# Designing a minibinder for an Actinomadura DUF6879 protein

Our target is a DUF6879 domain-containing protein from Actinomadura.

Here is its sequence: MARLSPDEFAARFRGAFAQSAYRLEQFDHYVASNEVEPFRIFLSGRQPDATWREPWKAFVESVLAEGRTMARVHVVTEPLTDYAAFEITCVYPANVEAGEDVRILPRHAAAGLDLPAKDYWLLDSARVAVMDYDADGNWLSVDVTDEPDIVEHSCRARDTAMAAATPLNTYLAQIKESTEELGHGRPHRRAS

And here is the minibinder we start from: NSEENMTPEQKEQYEFIMIWAKIIRQRMDRAASKDGSDPEEYERYKKQFQELLEKLREIEEEA

A model of the two together, with the target as the first chain:
């Protein structure tokens, strides 16, 4: 098992898989320097500019152009935290636009699925990068392993989580549909 | 002065705020529920919700 800093892992990520990368995210908050300003704008009730998403979009598009795949499940508490709401409205849409398979899994639906305790990347279904965070959501390190029991569990957990999770655009559509129930305060009307 | 009068940018902003308003409303309902009651959280979310509704009204008035 090799321990890497966040910067070391990020620098090697493109070369770390040849076929597929799957990510499990299980926290309702993370600290990321590139999200600080967009998240502040979101919290003020405004939609942040999407320009800061372009590096990740370009990465995903280039990887997919090579015939690789990328997928992600984010386990969220409902009602959504501010951070999770920011992710699904301001962050993940760019991932999906670039071709990443992003799905949302409510924590109550995850409870019986035997998911690993930590976040991870599963690389080529054969290696696991176990992500280590502190209590505040700061990324500390990554432990890369190919231990058979860890890989096998991570593959089963991916299959289970992906099957139970809702694709991002479907999840957003369900929120939009339930927003019609805000009733008398809704300011627009139908054309017909 | 409804959504058919909105620019694409106004419509996108409007839909964004609608989604967020629903999320905040769910938090209000949780904070007011028998099992999750928290009066201080309820008042904070209620204020946020009212601010979001005012922003929706402002966009509609601009259209």

Every structure and binding effect I describe is predicted, and none has been measured.

## 1. Ile17→Leu

The way I read the prediction, Ile17→Leu, in the binder's first helix, leaves binding about where it was. Our starting design has no reliable placement on the target, so there are no old contacts to compare. The new leucine only grazes the target's Gly45. We keep the start as our baseline, the design to beat.

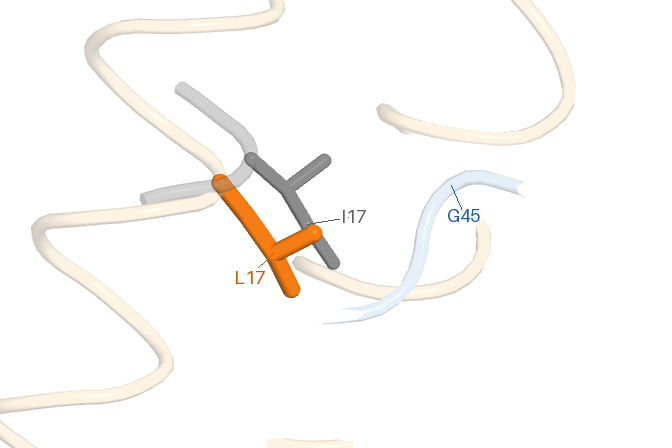
Ile17→Leu is shown beside target Gly45, with the old side chain gray, the new one orange and the target blue. Here and below, any dashes link polar atoms that lie close in one sampled model; the discussion ignores those that don't recur across predictions.

## 2. Arg27→Gln

Next I'll flag Arg27→Gln, which is predicted to bind much like the baseline. This trades a positive charge on the first helix for a neutral amide. Neither version settles convincingly on the target, so contacts can't tell us why, and the baseline stays.

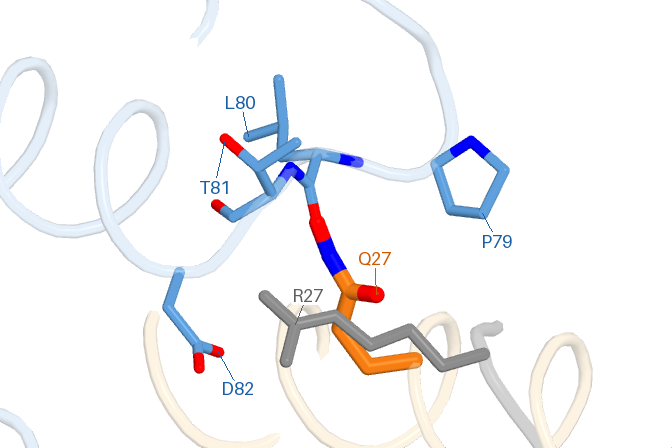
Arg27→Gln appears with target Pro79, Leu80, Thr81 and Asp82.

## 3. Arg30→Tyr

On this prediction, Arg30→Tyr would make binding stronger. With arginine here, late in the first helix, the binder's position was uncertain. Now it has a defined placement, with the tyrosine against the target's Pro79. Aromatic rings often sit well on proline, and that pairing may provide an anchor. This is our new baseline.

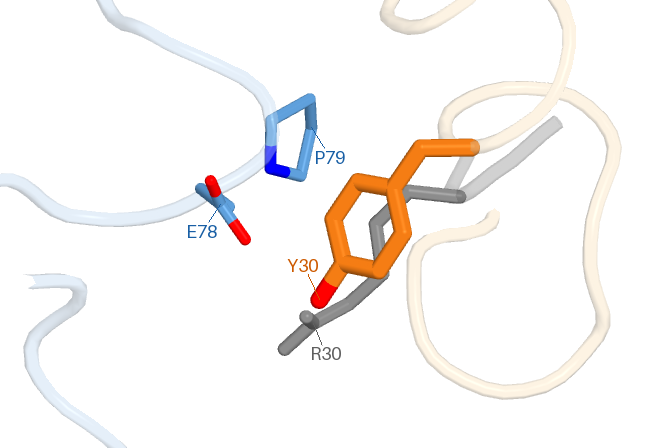
Arg30→Tyr is drawn beside target Glu78 and Pro79.

## 4. Ile23→Thr

When Ile23→Thr is introduced into the baseline, predicted binding declines sharply. The isoleucine reaches from the first helix to the target's Leu80, Ala85 and Ile175, a hydrophobic patch. Threonine is smaller and brings a hydroxyl, which presumably suits that patch poorly, and the binder loses its clear placement. We keep isoleucine.

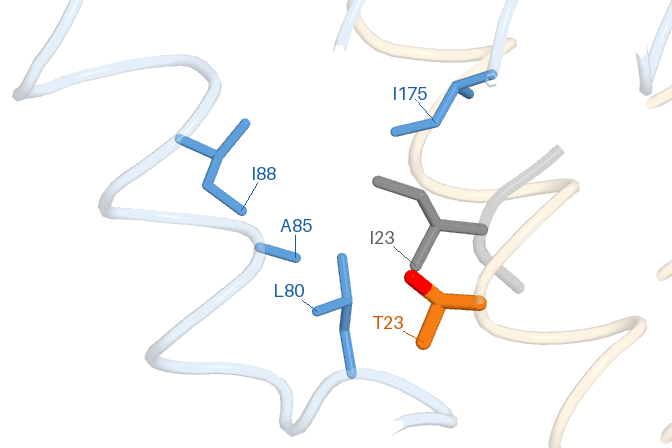
Ile23→Thr is shown among target Leu80, Ala85, Ile88 and Ile175.

## 5. Ile23→Tyr

Variant Ile23→Tyr has a far lower predicted affinity than the baseline. Again, no dependable complex emerges. Tyrosine is plausibly too bulky, or too polar at its tip, for the space isoleucine fills. With both a smaller and a larger replacement faring badly, I infer that the patch prefers a medium-sized, fully nonpolar side chain. Ile23 stays.

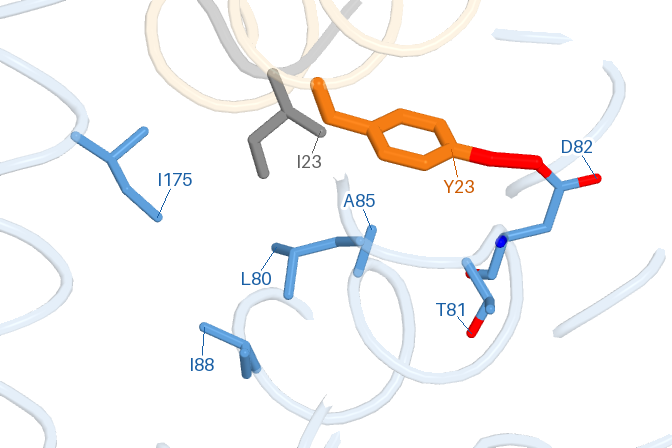
Ile23→Tyr appears with target residues including Leu80, Asp82, Ala85 and Ile175.

## 6. Arg27→Leu

For the Arg27→Leu variant, binding is expected to deteriorate. In the current baseline, the arginine hydrogen-bonds to the target's backbone at Leu80 and Thr81, rests against Thr81 and Asp82, and forms a salt bridge with Asp82. Leucine's side chain can make no polar bonds, which may be why the placement becomes uncertain. We set it aside.

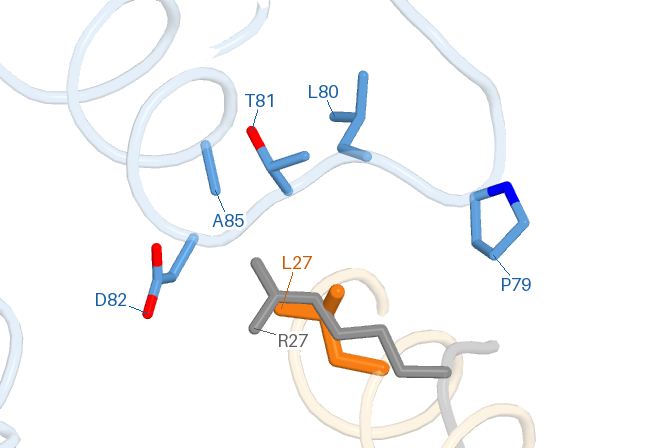
Arg27→Leu is drawn with target Pro79 through Asp82, and Ala85.

## 7. Glu15→Tyr

As I see it, Glu15→Tyr is a loss for predicted binding. The glutamate, early in the first helix, forms a salt bridge with the target's Lys176. Tyrosine removes the negative charge, and the binder no longer has a trustworthy position. That suggests the charge pair helps hold this end of the helix, and Glu15 remains.

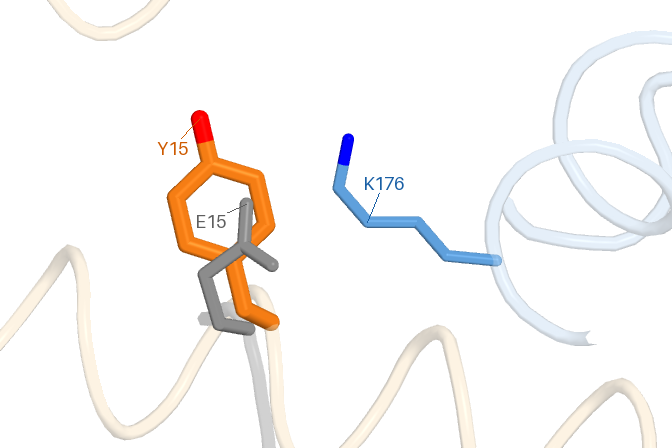
Glu15→Tyr is shown next to target Lys176.

## 8. Arg27→Gln

Let me flag Arg27→Gln again, now with the binder's Tyr30 present: it is predicted to bind tighter than the baseline. Glutamine gives up the salt bridge to the target's Asp82 and the contacts with Thr81, but keeps the hydrogen bond to Leu80's backbone and nestles against that residue. Elsewhere, binder Trp20 trades target Ala85 for Gly45, and binder Phe16 leaves target Arg46.

Considering leucine's result, I infer that hydrogen bonding matters more here than charge. And notice that this same edit made little difference earlier, perhaps because the binder first needed a settled position. We carry Gln27 forward.

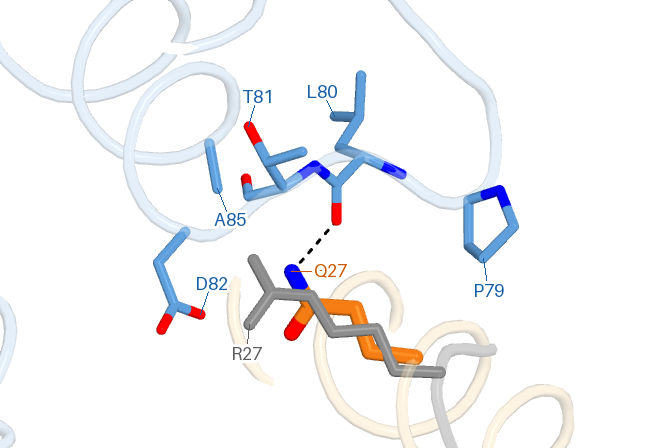
Arg27→Gln appears with target Pro79 through Asp82, and Ala85.

## 9. Gln13→Leu

Going by this prediction, Gln13→Leu would make binding little different. Both side chains merely brush the target's Gln47 from the early part of the first helix, so there is probably little surface to bury. Binder Ile19 picks up a contact with target Leu172, without evident benefit. The baseline is unchanged.

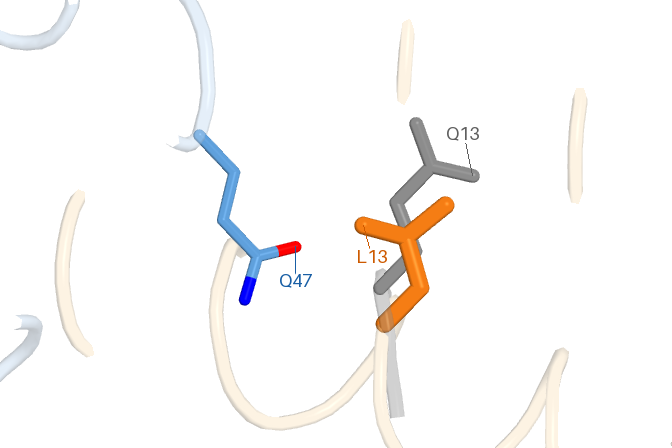
Gln13→Leu is drawn beside target Gln47.

## 10. Lys22→Ser

When we put Lys22→Ser into the baseline, modelled binding declines. From the first helix, lysine lays its long chain against the target's Ile175 and Leu182 and hydrogen-bonds to the backbone of Lys176 and Ser178. Serine instead touches and hydrogen-bonds to target Thr179.

The binder shifts, and its Met18 and Ala21 lose target Leu182. New contacts with the target's Arg46 and Gln47 apparently don't compensate. This position seems to need reach as well as a polar tip, and we retain lysine.

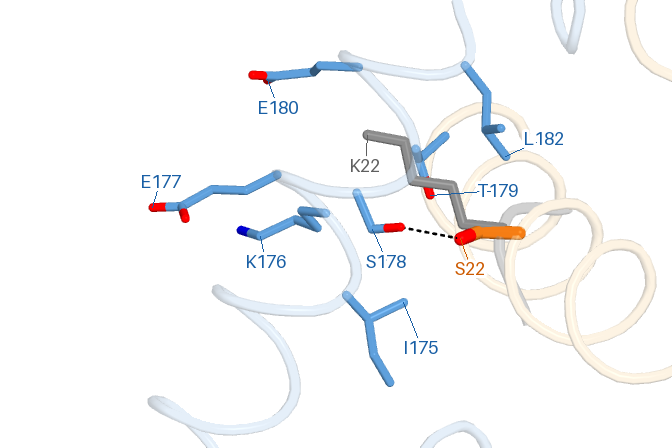
Lys22→Ser is shown with target Ile175 through Glu180, and Leu182.

## 11. Trp20→Tyr

Variant Trp20→Tyr comes out with higher computed affinity than the baseline. The tryptophan, midway along the first helix, lies against the target's Phe42, Gly45 and Arg46. Tyrosine keeps Phe42 and Gly45 and adds a hydrogen bond to Phe42's backbone. Meanwhile, binder Phe16 regains target Arg46, and binder Ala21 loses target Leu182. My inference is that a ring with a well-placed hydroxyl serves better than a larger ring. Tyr20 joins the baseline.

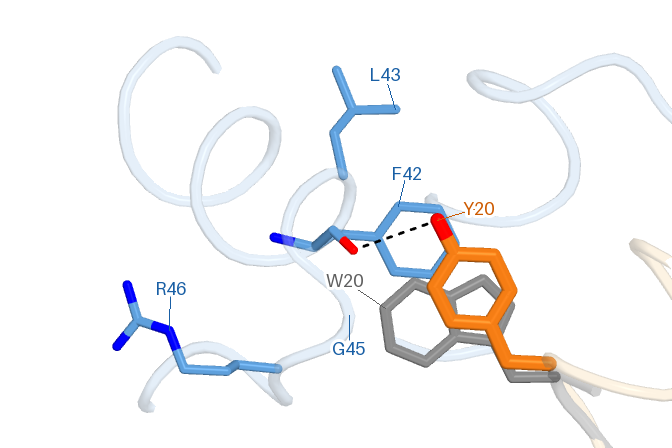
Trp20→Tyr appears with target Phe42, Leu43, Gly45 and Arg46.

## 12. Lys55→Met

For Lys55→Met, in the binder's second helix, binding is predicted to weaken. Lysine donates a hydrogen bond to the backbone of the target's Gly45, whereas methionine just rests against it. Binder Tyr20 also loses its bond to target Phe42, although binder Ile19 gains contact with target Lys176. This stretch of target backbone appears to favor hydrogen-bond donors, and Lys55 stays.

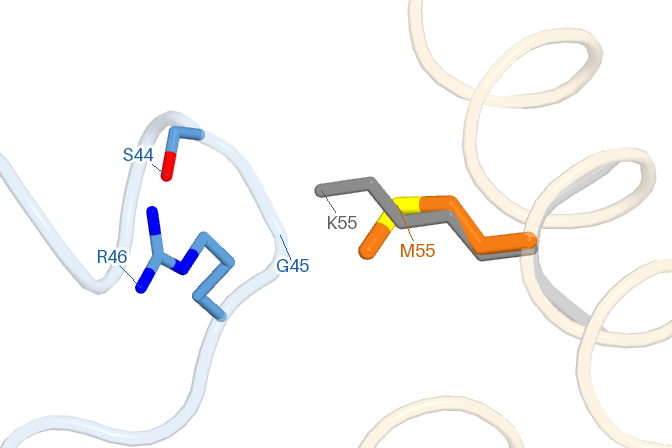
Lys55→Met is drawn with target Ser44, Gly45 and Arg46.

## 13. Glu61→Gln

To my eye, Glu61→Gln is a non-event for predicted binding. We are near the end of the second helix, where neither side chain makes lasting contact with the target. That probably explains why removing the charge matters so little, and we keep the baseline.

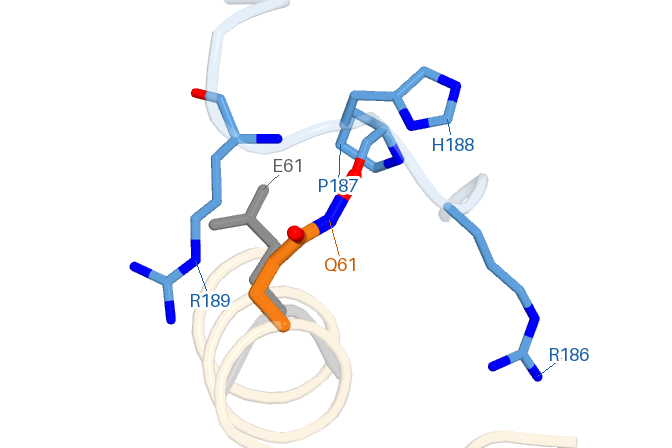
Glu61→Gln is shown with target Arg186, Pro187, His188 and Arg189.

## 14. Tyr30→Asn

Now I'll flag Tyr30→Asn, which is predicted to bind far more loosely than the baseline. Asparagine still touches the target's Pro79, while binder Lys22 stops leaning on target Lys176. Those contacts alone hardly explain so large a drop. But arginine also did worse than tyrosine here, so I suspect the broad aromatic face is what counts. We hold on to Tyr30.

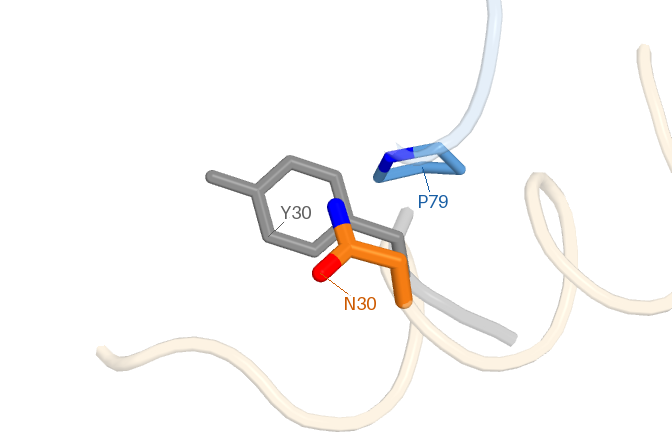
Tyr30→Asn appears beside target Pro79.

## 15. Met18→Phe

On this prediction, Met18→Phe would strengthen binding. Methionine, on the first helix, touches the target's Leu182, while phenylalanine spans both Leu182 and Lys176. Binder Ala21 returns to target Leu182, and binder Lys22 leaves target Lys176 and hydrogen-bonds to the backbone of Glu180. The ring plausibly covers more nonpolar surface, including the target lysine's hydrocarbon stem. We take Phe18 into the baseline.

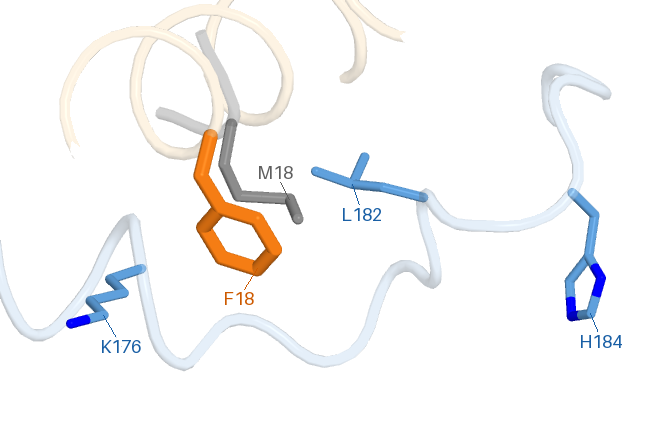
Met18→Phe is drawn with target Lys176, Leu182 and His184.

## 16. Arg25→Met

When Arg25→Met enters the baseline, computed binding holds about steady. This first-helix arginine lies against the target's Glu180 and hydrogen-bonds to Glu181's backbone. Methionine keeps the Glu180 contact and exchanges the hydrogen bond for contact with Leu182. The gain and loss may roughly cancel, and we stay with arginine.

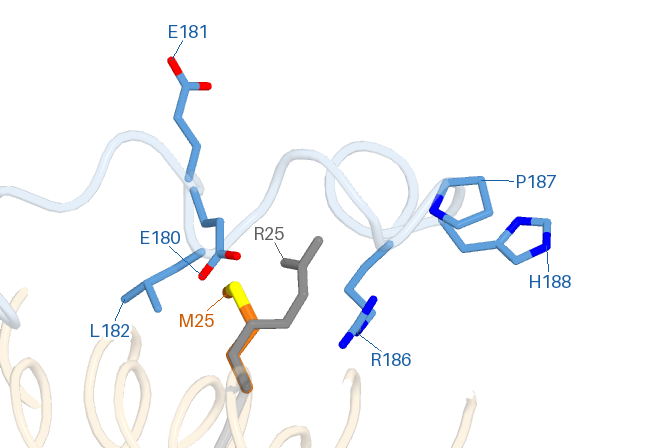
Arg25→Met is shown with target residues including Glu180, Glu181 and Leu182.

## 17. Ala21→Ile

Variant Ala21→Ile has a predicted affinity similar to the baseline's. Alanine, on the first helix, touches the target's Leu182, yet the larger isoleucine finds no stable partner, and the binder shifts. Binder Glu12 now bonds to target Gln47, and binder Ile19 meets target Leu172 and Ile175. In exchange, binder Phe16, Phe18 and Lys22 lose their links to target Thr89, Leu182 and Glu180, respectively. The extra bulk seems only to redistribute contacts, and alanine stays.

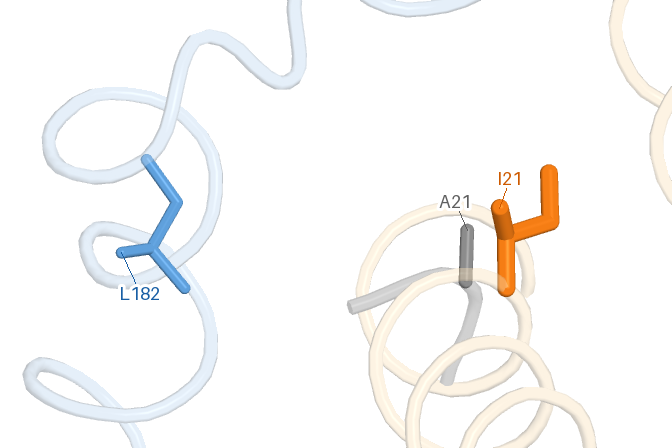
Ala21→Ile appears next to target Leu182.

## What this target wants from a binder

Our best design carries Met18→Phe/Trp20→Tyr/Arg27→Gln/Arg30→Tyr. It is predicted to bind far better than the start, with a confidently modelled interface.

Here is its sequence: NSEENMTPEQKEQYEFIFIYAKIIRQQMDYAASKDGSDPEEYERYKKQFQELLEKLREIEEEA

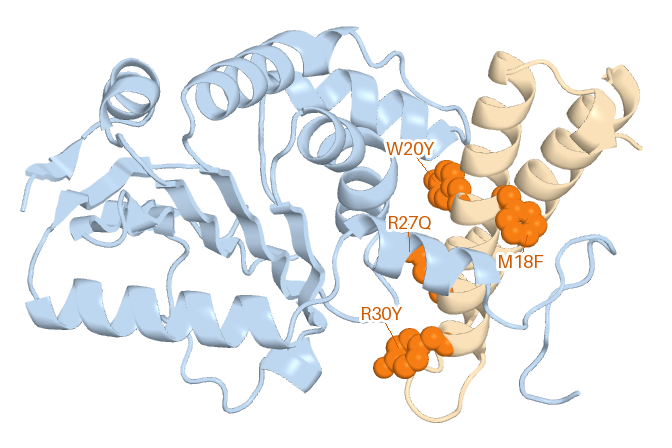
The final complex has the target in pale blue, the binder in pale orange and the side chains that differ from the start as orange spheres.

So what do the predictions favor? The binder's first helix carries most of the interface, and much of that is nonpolar fit. Ile23 suits the target's Leu80, Ala85 and Ile175 patch. Aromatic rings are favored at binder position 30, against target Pro79, and at 18, against target Lys176 and Leu182. Binder Phe16, never edited, lies against target Phe42, Arg46, Gln47, Thr89 and Cys90.

The predictions also favor side chains that hydrogen-bond to the target's backbone: binder Tyr20 to Phe42, Gln27 to Leu80, the long Lys22 to Ser178 and Glu180, and Lys55 to Gly45. A negative charge at binder position 15 complements target Lys176. Target Asp82 ends up with a hydrogen bond from binder Gln27 and a salt bridge from Arg44 on the second helix. That helix also brings Phe49 and Leu53 to target Leu182, and Leu52 to target Gly45, though these, like Arg44, are untested.

On these predictions, I would avoid polar or oversized replacements at binder position 23, losing the ring at 30, shortening 22, removing the charge at 15, and purely hydrophobic side chains at 27 or 55. The edits tried at 13, 17, 21, 25 and 61 offer little either way.